The starting design is a nanobody that the modelling cannot seat in any reliable position on its target, the arsenical resistance operon transcriptional repressor ArsD from Lentisphaerota. Every structure and binding outcome here is a computed prediction, with no measurement behind it.

Target: MKTLKIYDPPMCCSTGVCGPSVNSELVSFAGTVNGLKKAGINVERYNLSQQPQAFVMNPEVQRFLKEKGQQGLPIIFFNDDVAFEGRYPSRQELLDIVNIDSFPSENCKCKEGSKCCSGN

Starting design: QVQLVESGGGSVQAGGSLRLSCVASGDTYSIRLFGWFRQAPGKEREGVAALSTRTGTAYYADSVKGRFTVSLDNAKNTVYLQMNSLKPEDTALYYCAAQRLIAPFFRYPERIQYWGQGTQVTVSA

Modelled complex:
Amino acid sequence: MKTLKIYDPPMCCSTGVCGPSVNSELVSFAGTVNGLKKAGINVERYNLSQQPQAFVMNPEVQRFLKEKGQQGLPIIFFNDDVAFEGRYPSRQELLDIVNIDSFPSENCKCKEGSKCCSGN
Amino acid sequence: QVQLVESGGGSVQAGGSLRLSCVASGDTYSIRLFGWFRQAPGKEREGVAALSTRTGTAYYADSVKGRFTVSLDNAKNTVYLQMNSLKPEDTALYYCAAQRLIAPFFRYPERIQYWGQGTQVTVSA
Repeated sequence: MKTLKIYDPPMCCSTGVCGPSVNSELVSFAGTVNGLKKAGINVERYNLSQQPQAFVMNPEVQRFLKEKGQQGLPIIFFNDDVAFEGRYPSRQELLDIVNIDSFPSENCKCKEGSKCCSGN
Repeated sequence: QVQLVESGGGSVQAGGSLRLSCVASGDTYSIRLFGWFRQAPGKEREGVAALSTRTGTAYYADSVKGRFTVSLDNAKNTVYLQMNSLKPEDTALYYCAAQRLIAPFFRYPERIQYWGQGTQVTVSA
């Protein structure tokens, strides 16, 4: 089962729309994550202010916080490996990580969602 | 910081075997993926094999599946590439690579954090 685990810095919500300001990066990321959930990816998302127990329960996150501090967040795992830290990945980067199976073919430069390299 | 030192390269006849070694030193606990890349003259560097340190999952380029095997000896901090049934097209400078992140080892080699200096493999017809 493909699982994405997201550990956010302290914040009131994960959508980037809380209070008077809007964080467009967080809004975009939340949209991509929602698309992954609809595509069947298991997503767990925590932030340090609202779910601190989740950070305590993950030894890799505890080591990360000890070494980098909370300003080093976010840290994002795919299938228990660290995929991203210190920034939110783009839509394409997330799609690339959840679809890792082998090294990519040089002949396949397709649009997202299309049948890539369908010529056999 | 992580340092990677390759060894085991050389010349062999087609059909032969070689075993490459890459010794990792420094803060190796942070490494999530070890891998091997190769670059033939006039060509782009391409991924050959990779191994997740946490899951043990191995990944291979289609051109080497069934012939090459990547493995890790945690006690020696050494990653190996066993190359069997070698072909002249396998001739290249082989690089060990490592990174703390699994993304996007396979699509964005320019983002890989640690590289060795390379070891030459030459396969004669």

Residues are numbered sequentially along each chain, without an antibody numbering scheme. All changes are to the binder.

## Candidate 1

Q: With no settled pose, the binder's L101, in CDR3, has no contacts to assign. How would you describe the predicted impact of L101->S on binding?

A: Positive, most likely, and this becomes the working design. S101 rests against the target's V82 and A83 and hydrogen-bonds to the A83 backbone. A small polar side chain probably lets the loop settle against this strand.

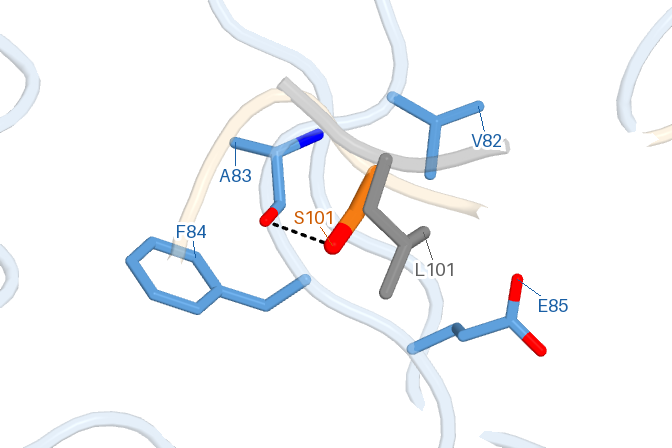
L101->S beside target V82 and A83, with the old side chain gray, the new one orange and target residues blue. Only one of the repeated predictions is pictured each time, with dashes for its possible hydrogen bonds; the discussion ignores those that don't recur across predictions.

## Candidate 2

Q: The binder's Y59, in CDR2, leans on target I100, while its Y108, in CDR3, lies against target E93 and hydrogen-bonds to D96. Is Y59->L/Y108->M predicted to retain, exceed or fall short of the working design's binding?

A: It falls short, and no dependable pose remains. Both rings and their hydroxyls are gone, so either loss could be responsible.

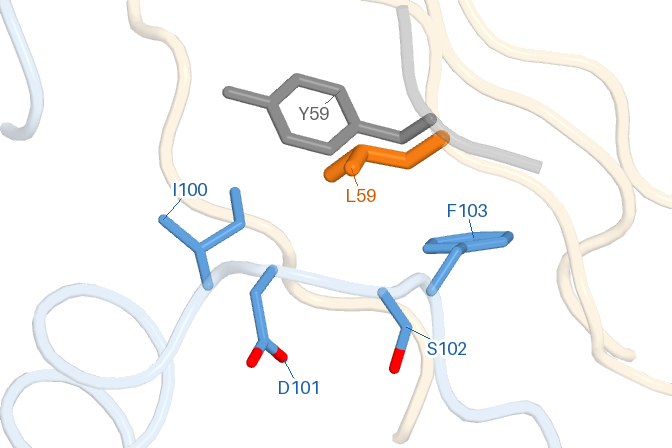
Y59->L with target I100 and F103.

## Candidate 3

Q: The binder's I102, in CDR3, nestles against target D81, A83 and I97 and pairs backbone to backbone with V82. Does I102->H hurt predicted binding?

A: Yes, badly, and the binder loses its defined position. A flat, polar histidine probably cannot replace a branched hydrocarbon in this largely greasy spot, and poor packing may unseat the backbone pairing too.

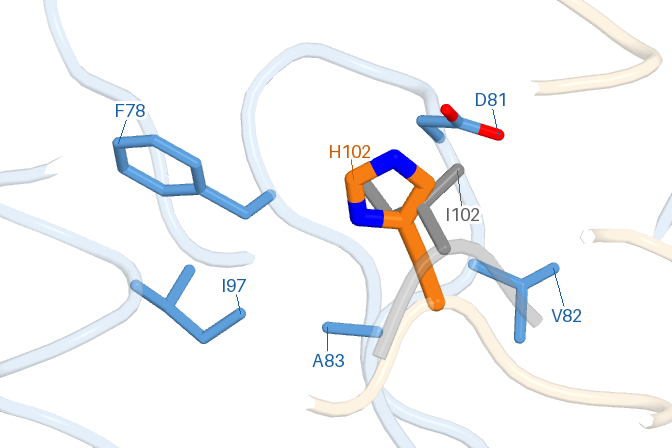
I102->H among target F78, D81, V82, A83 and I97.

## Candidate 4

Q: The binder's T53, in CDR2, makes no lasting contact, while S101 holds target V82 and A83. Does T53->V/S101->L confer improved recognition in the model?

A: No, recognition worsens, and the pose becomes uncertain. Restoring leucine undoes the first gain, making it the likelier cause, though V53 is not tested alone.

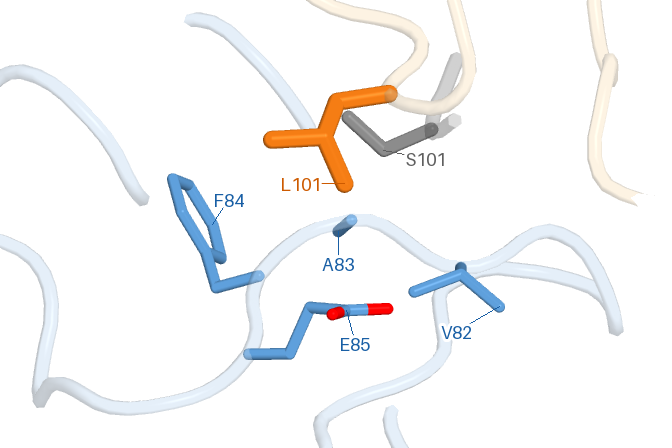
S101->L beside target V82, A83 and F84.

## Candidate 5

Q: The binder's S52, in CDR2, hydrogen-bonds to target D81. Its R111, in CDR3, forms a salt bridge with target E93 but presses against the like-charged R87. What impact on binding is expected from S52->R/R111->Y?

A: Strongly positive, most likely, and both changes enter the working design. R52 forms a salt bridge with D81, and Y111 lies against R87 without the repulsion. Better charge matching plausibly outweighs losing the E93 bridge and a contact between binder F105 and target F103, though the credit cannot be divided.

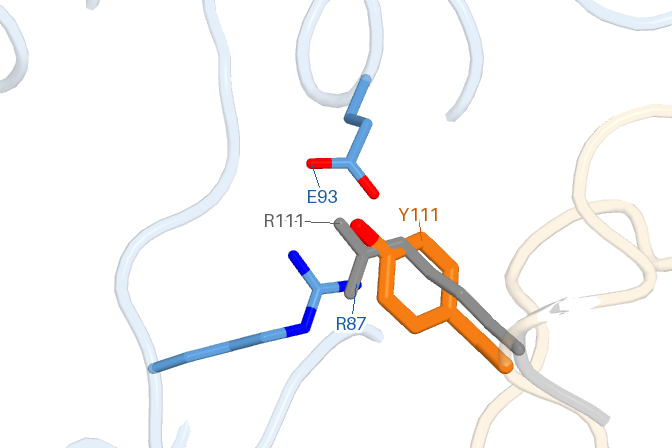
R111->Y near target R87 and E93.

## Candidate 6

Q: In CDR3, R100 makes salt bridges with target E67 and E85, despite the target's K68 nearby, and F106 grazes target E106 and N107. Should R100->H/F106->Y retain, exceed or fall short of the working design's computed binding?

A: It falls short, and the pose moves. H100 only brushes target V82 and E85, and Y106 skims target S105 and N107. The lost salt bridges are the likely cost, since histidine is shorter and mostly uncharged.

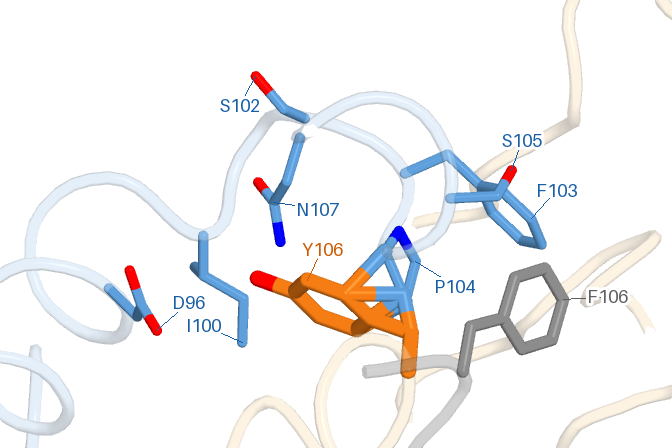
F106->Y near target S105 and N107.

## Candidate 7

Q: The binder's Y29, in CDR1, hydrogen-bonds to target E60 and lies against E60 and R63, while Y59 touches target I100. Is Y29->S/Y59->F predicted to hurt binding?

A: Yes, it hurts. S29 loses steady contact, whereas F59 keeps target I100 and adds F103. Binder R54 gains salt bridges with target E60 and D81 and a hydrogen bond to the D80 backbone, without making up the difference. Losing Y29's reach to the helix seems the likelier cause.

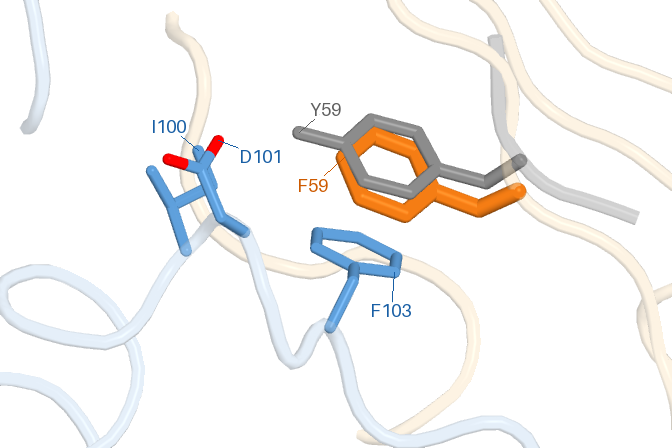
Y59->F beside target I100 and F103.

## Candidate 8

Q: In CDR3, P104 just brushes target I97, and F106 grazes target E106 and N107. Is P104->G/F106->S expected to improve recognition?

A: No; recognition is about the same, and the working design stays. Neither new residue holds a contact, though binder Y111 picks up target E93. The old side chains apparently contribute little in this pose.

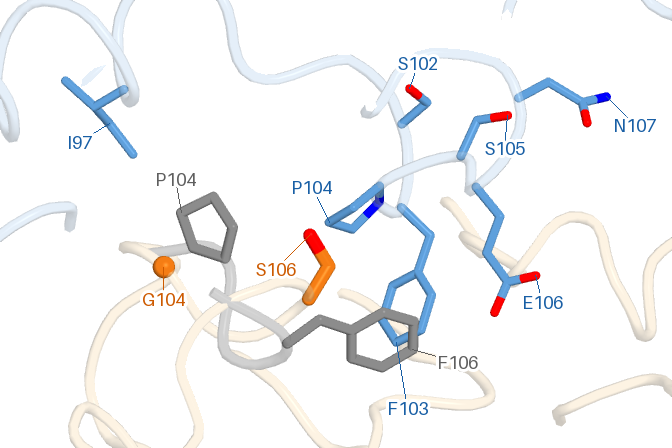
P104->G/F106->S near target I97, E106 and N107.

## Candidate 9

Q: The binder's A103, in CDR3, sits against target F84, and F106 still has only glancing contacts. How would you describe the modelled impact of A103->R/F106->M?

A: Negligible, most likely, so neither change is kept. R103 retains F84 and forms a salt bridge with target E93, but also approaches the positive R87; attraction and repulsion may cancel. M106 rests on target N107.

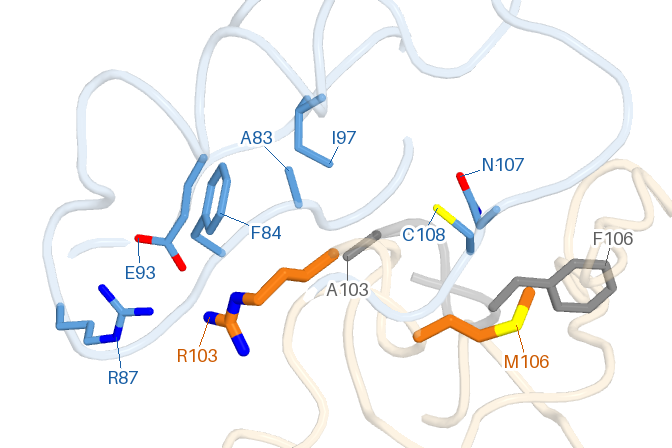
A103->R/F106->M with target F84, R87, E93 and N107.

## Candidate 10

Q: The binder's Y29 still holds target E60 and R63, and Y59 target I100. Does Y29->T/Y59->H retain, exceed or fall short of the working design's predicted binding?

A: It falls short. Neither replacement keeps a steady contact, and a new salt bridge from binder R54 to target E60 does not compensate. Threonine, like serine, is probably too short at 29, but position 59 changes in both candidates and may share the blame.

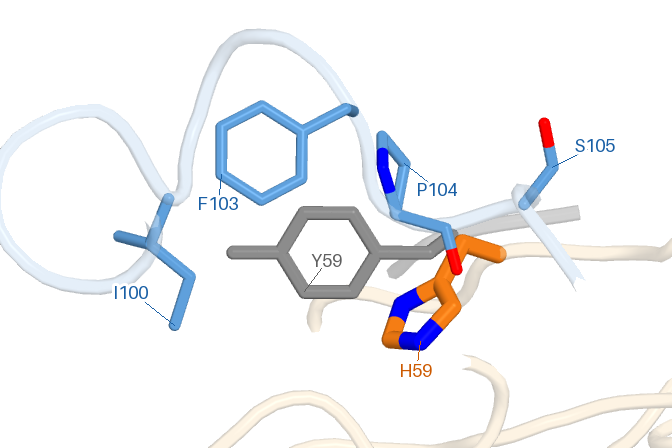
Y59->H near target I100 and F103.

## Candidate 11

Q: The binder's R107, in CDR3, lies against target D96 and forms a salt bridge with it. Does R107->K hurt binding in the model?

A: No, binding is essentially unchanged, and arginine stays. Lysine makes the same contacts, suggesting that either long, positive side chain serves here.

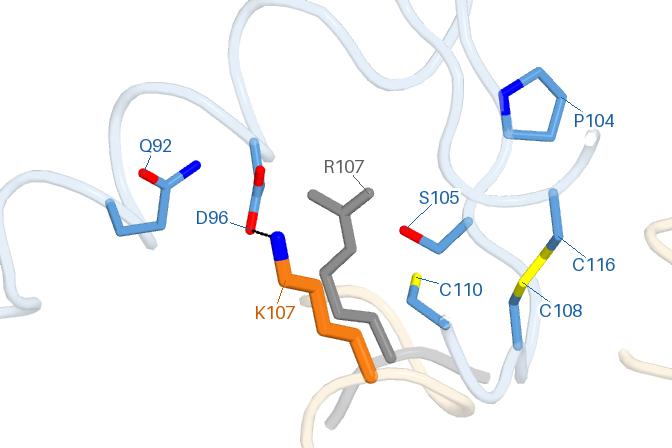
R107->K beside target D96.

## Candidate 12

Q: The binder's A103 touches target F84, while F105, also in CDR3, has no persistent partner. Does A103->L/F105->M confer better predicted recognition?

A: Yes, recognition improves, and both changes join the working design. L103 reaches target F84, E93 and I97, plausibly filling space between strand and helix without arginine's charge. M105 makes a backbone hydrogen bond with target E106, which binder P104 now also touches. Either change, or both, could supply the gain.

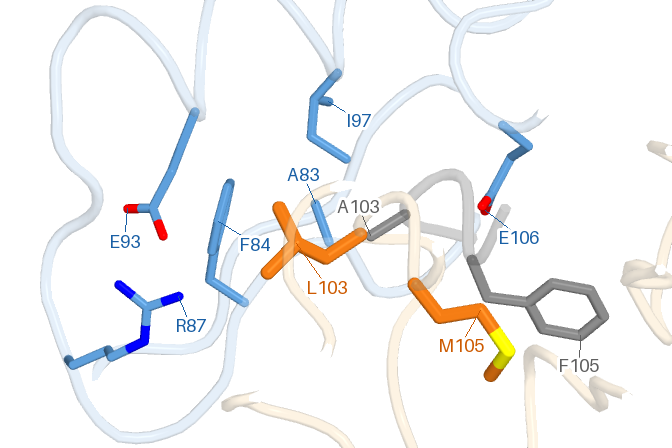
A103->L/F105->M with target F84, E93, I97 and E106.

## Candidate 13

Q: The binder's F106 now rests on target E106 and N107, with a backbone hydrogen bond to E106. What impact should F106->Y have on predicted binding?

A: Negligible, most likely, and phenylalanine stays. Y106 merely skims target C108, K109 and C110. Binder Y59 and P104 lose target E106, while binder R107 gains target F103. Contacts along this end of the target seem interchangeable, which also points to R100->H as the trouble in candidate 6.

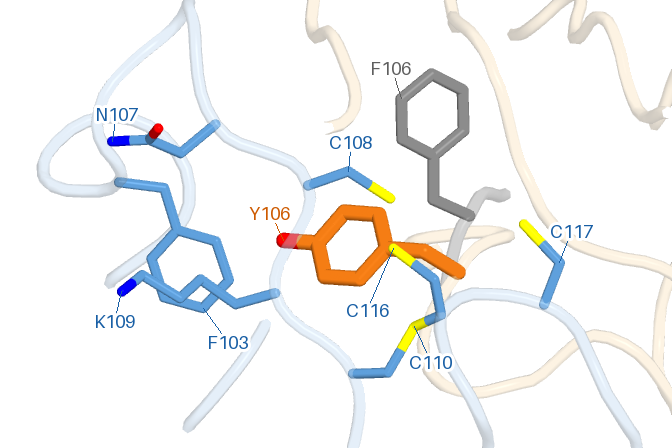
F106->Y near target N107, C108, K109 and C110.

## Candidate 14

Q: The binder's R32, in CDR1, forms salt bridges with target E60 and D81 and touches V82, while S101 bonds to the target's A83 backbone. Is R32->L/S101->Y expected to retain, exceed or fall short of the working design's binding?

A: It falls far short, and the binder shifts. L32 touches target D81 and V82, and Y101 touches V82 and A83, but the salt bridges and hydrogen bond are gone. Binder Y29 also loses target E60 and R63. New contacts from binder G47, R52 and R54 bring no rescue, suggesting that packing cannot replace the polar anchors.

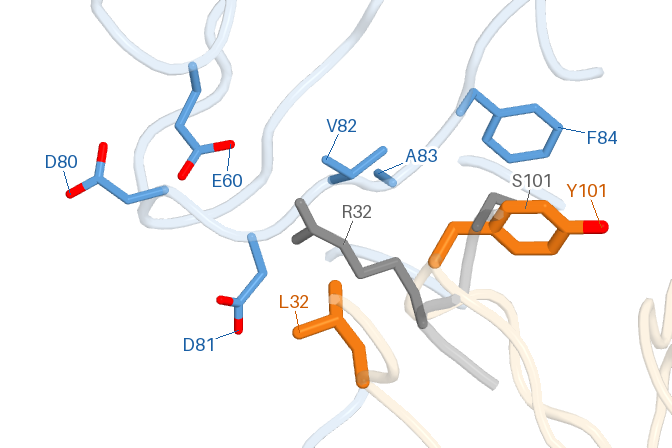
R32->L/S101->Y with target E60, D81, V82 and A83.

## Candidate 15

Q: The binder's S101 holds target V82 and A83, and Y111 lies against target R87. Does S101->L/Y111->R hurt computed binding?

A: Yes, severely. L101 touches target A83, F84 and E85 without the hydrogen bond, and R111 again faces R87, now with no E93 bridge. Binder Y29 loses its bond to target E60, and R100 its bridge to E67, despite new CDR2 contacts around target I100 and D101. Both reversals plausibly contribute.

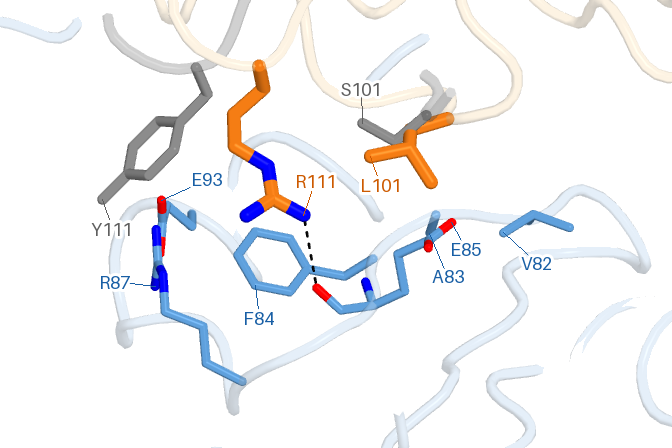
S101->L/Y111->R with target A83, F84, E85 and R87.

## What this target wants

The best design overall is candidate 12, carrying S52->R/L101->S/A103->L/F105->M/R111->Y. It has a confidently modelled interface and is predicted to bind far better than the start.

Final design: QVQLVESGGGSVQAGGSLRLSCVASGDTYSIRLFGWFRQAPGKEREGVAALRTRTGTAYYADSVKGRFTVSLDNAKNTVYLQMNSLKPEDTALYYCAAQRSILPMFRYPEYIQYWGQGTQVTVSA

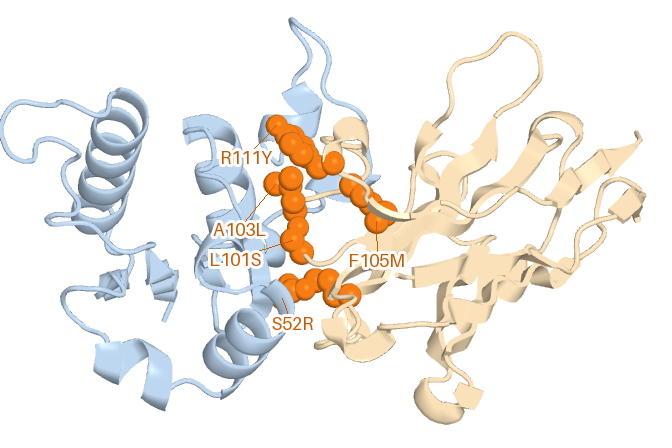
The final complex, with the target pale blue, the binder pale orange and side chains that differ from the start as orange spheres.

The predictions favor a CDR3 laid along the target's V82 to E85 strand. That means a small hydrogen-bonding serine at binder position 101, isoleucine at 102 against target F78, I97 and I100, and probably leucine at 103 against target F84 and I97.

Around this core, they favor positive side chains facing the target's acids: binder R32 to E60 and D81, R52 to D81 and D101, R100 to E67 and E85, and arginine or lysine at 107 to D96. Tyrosines appear useful at binder 29, 108 and 111, and perhaps 59, though that evidence comes from paired changes. Binder positions 104 and 106 look tolerant.

They disfavor bulk at binder 101, histidine at 102, removing the arginines at 32 or 100, and placing positive charge beside the target's R87.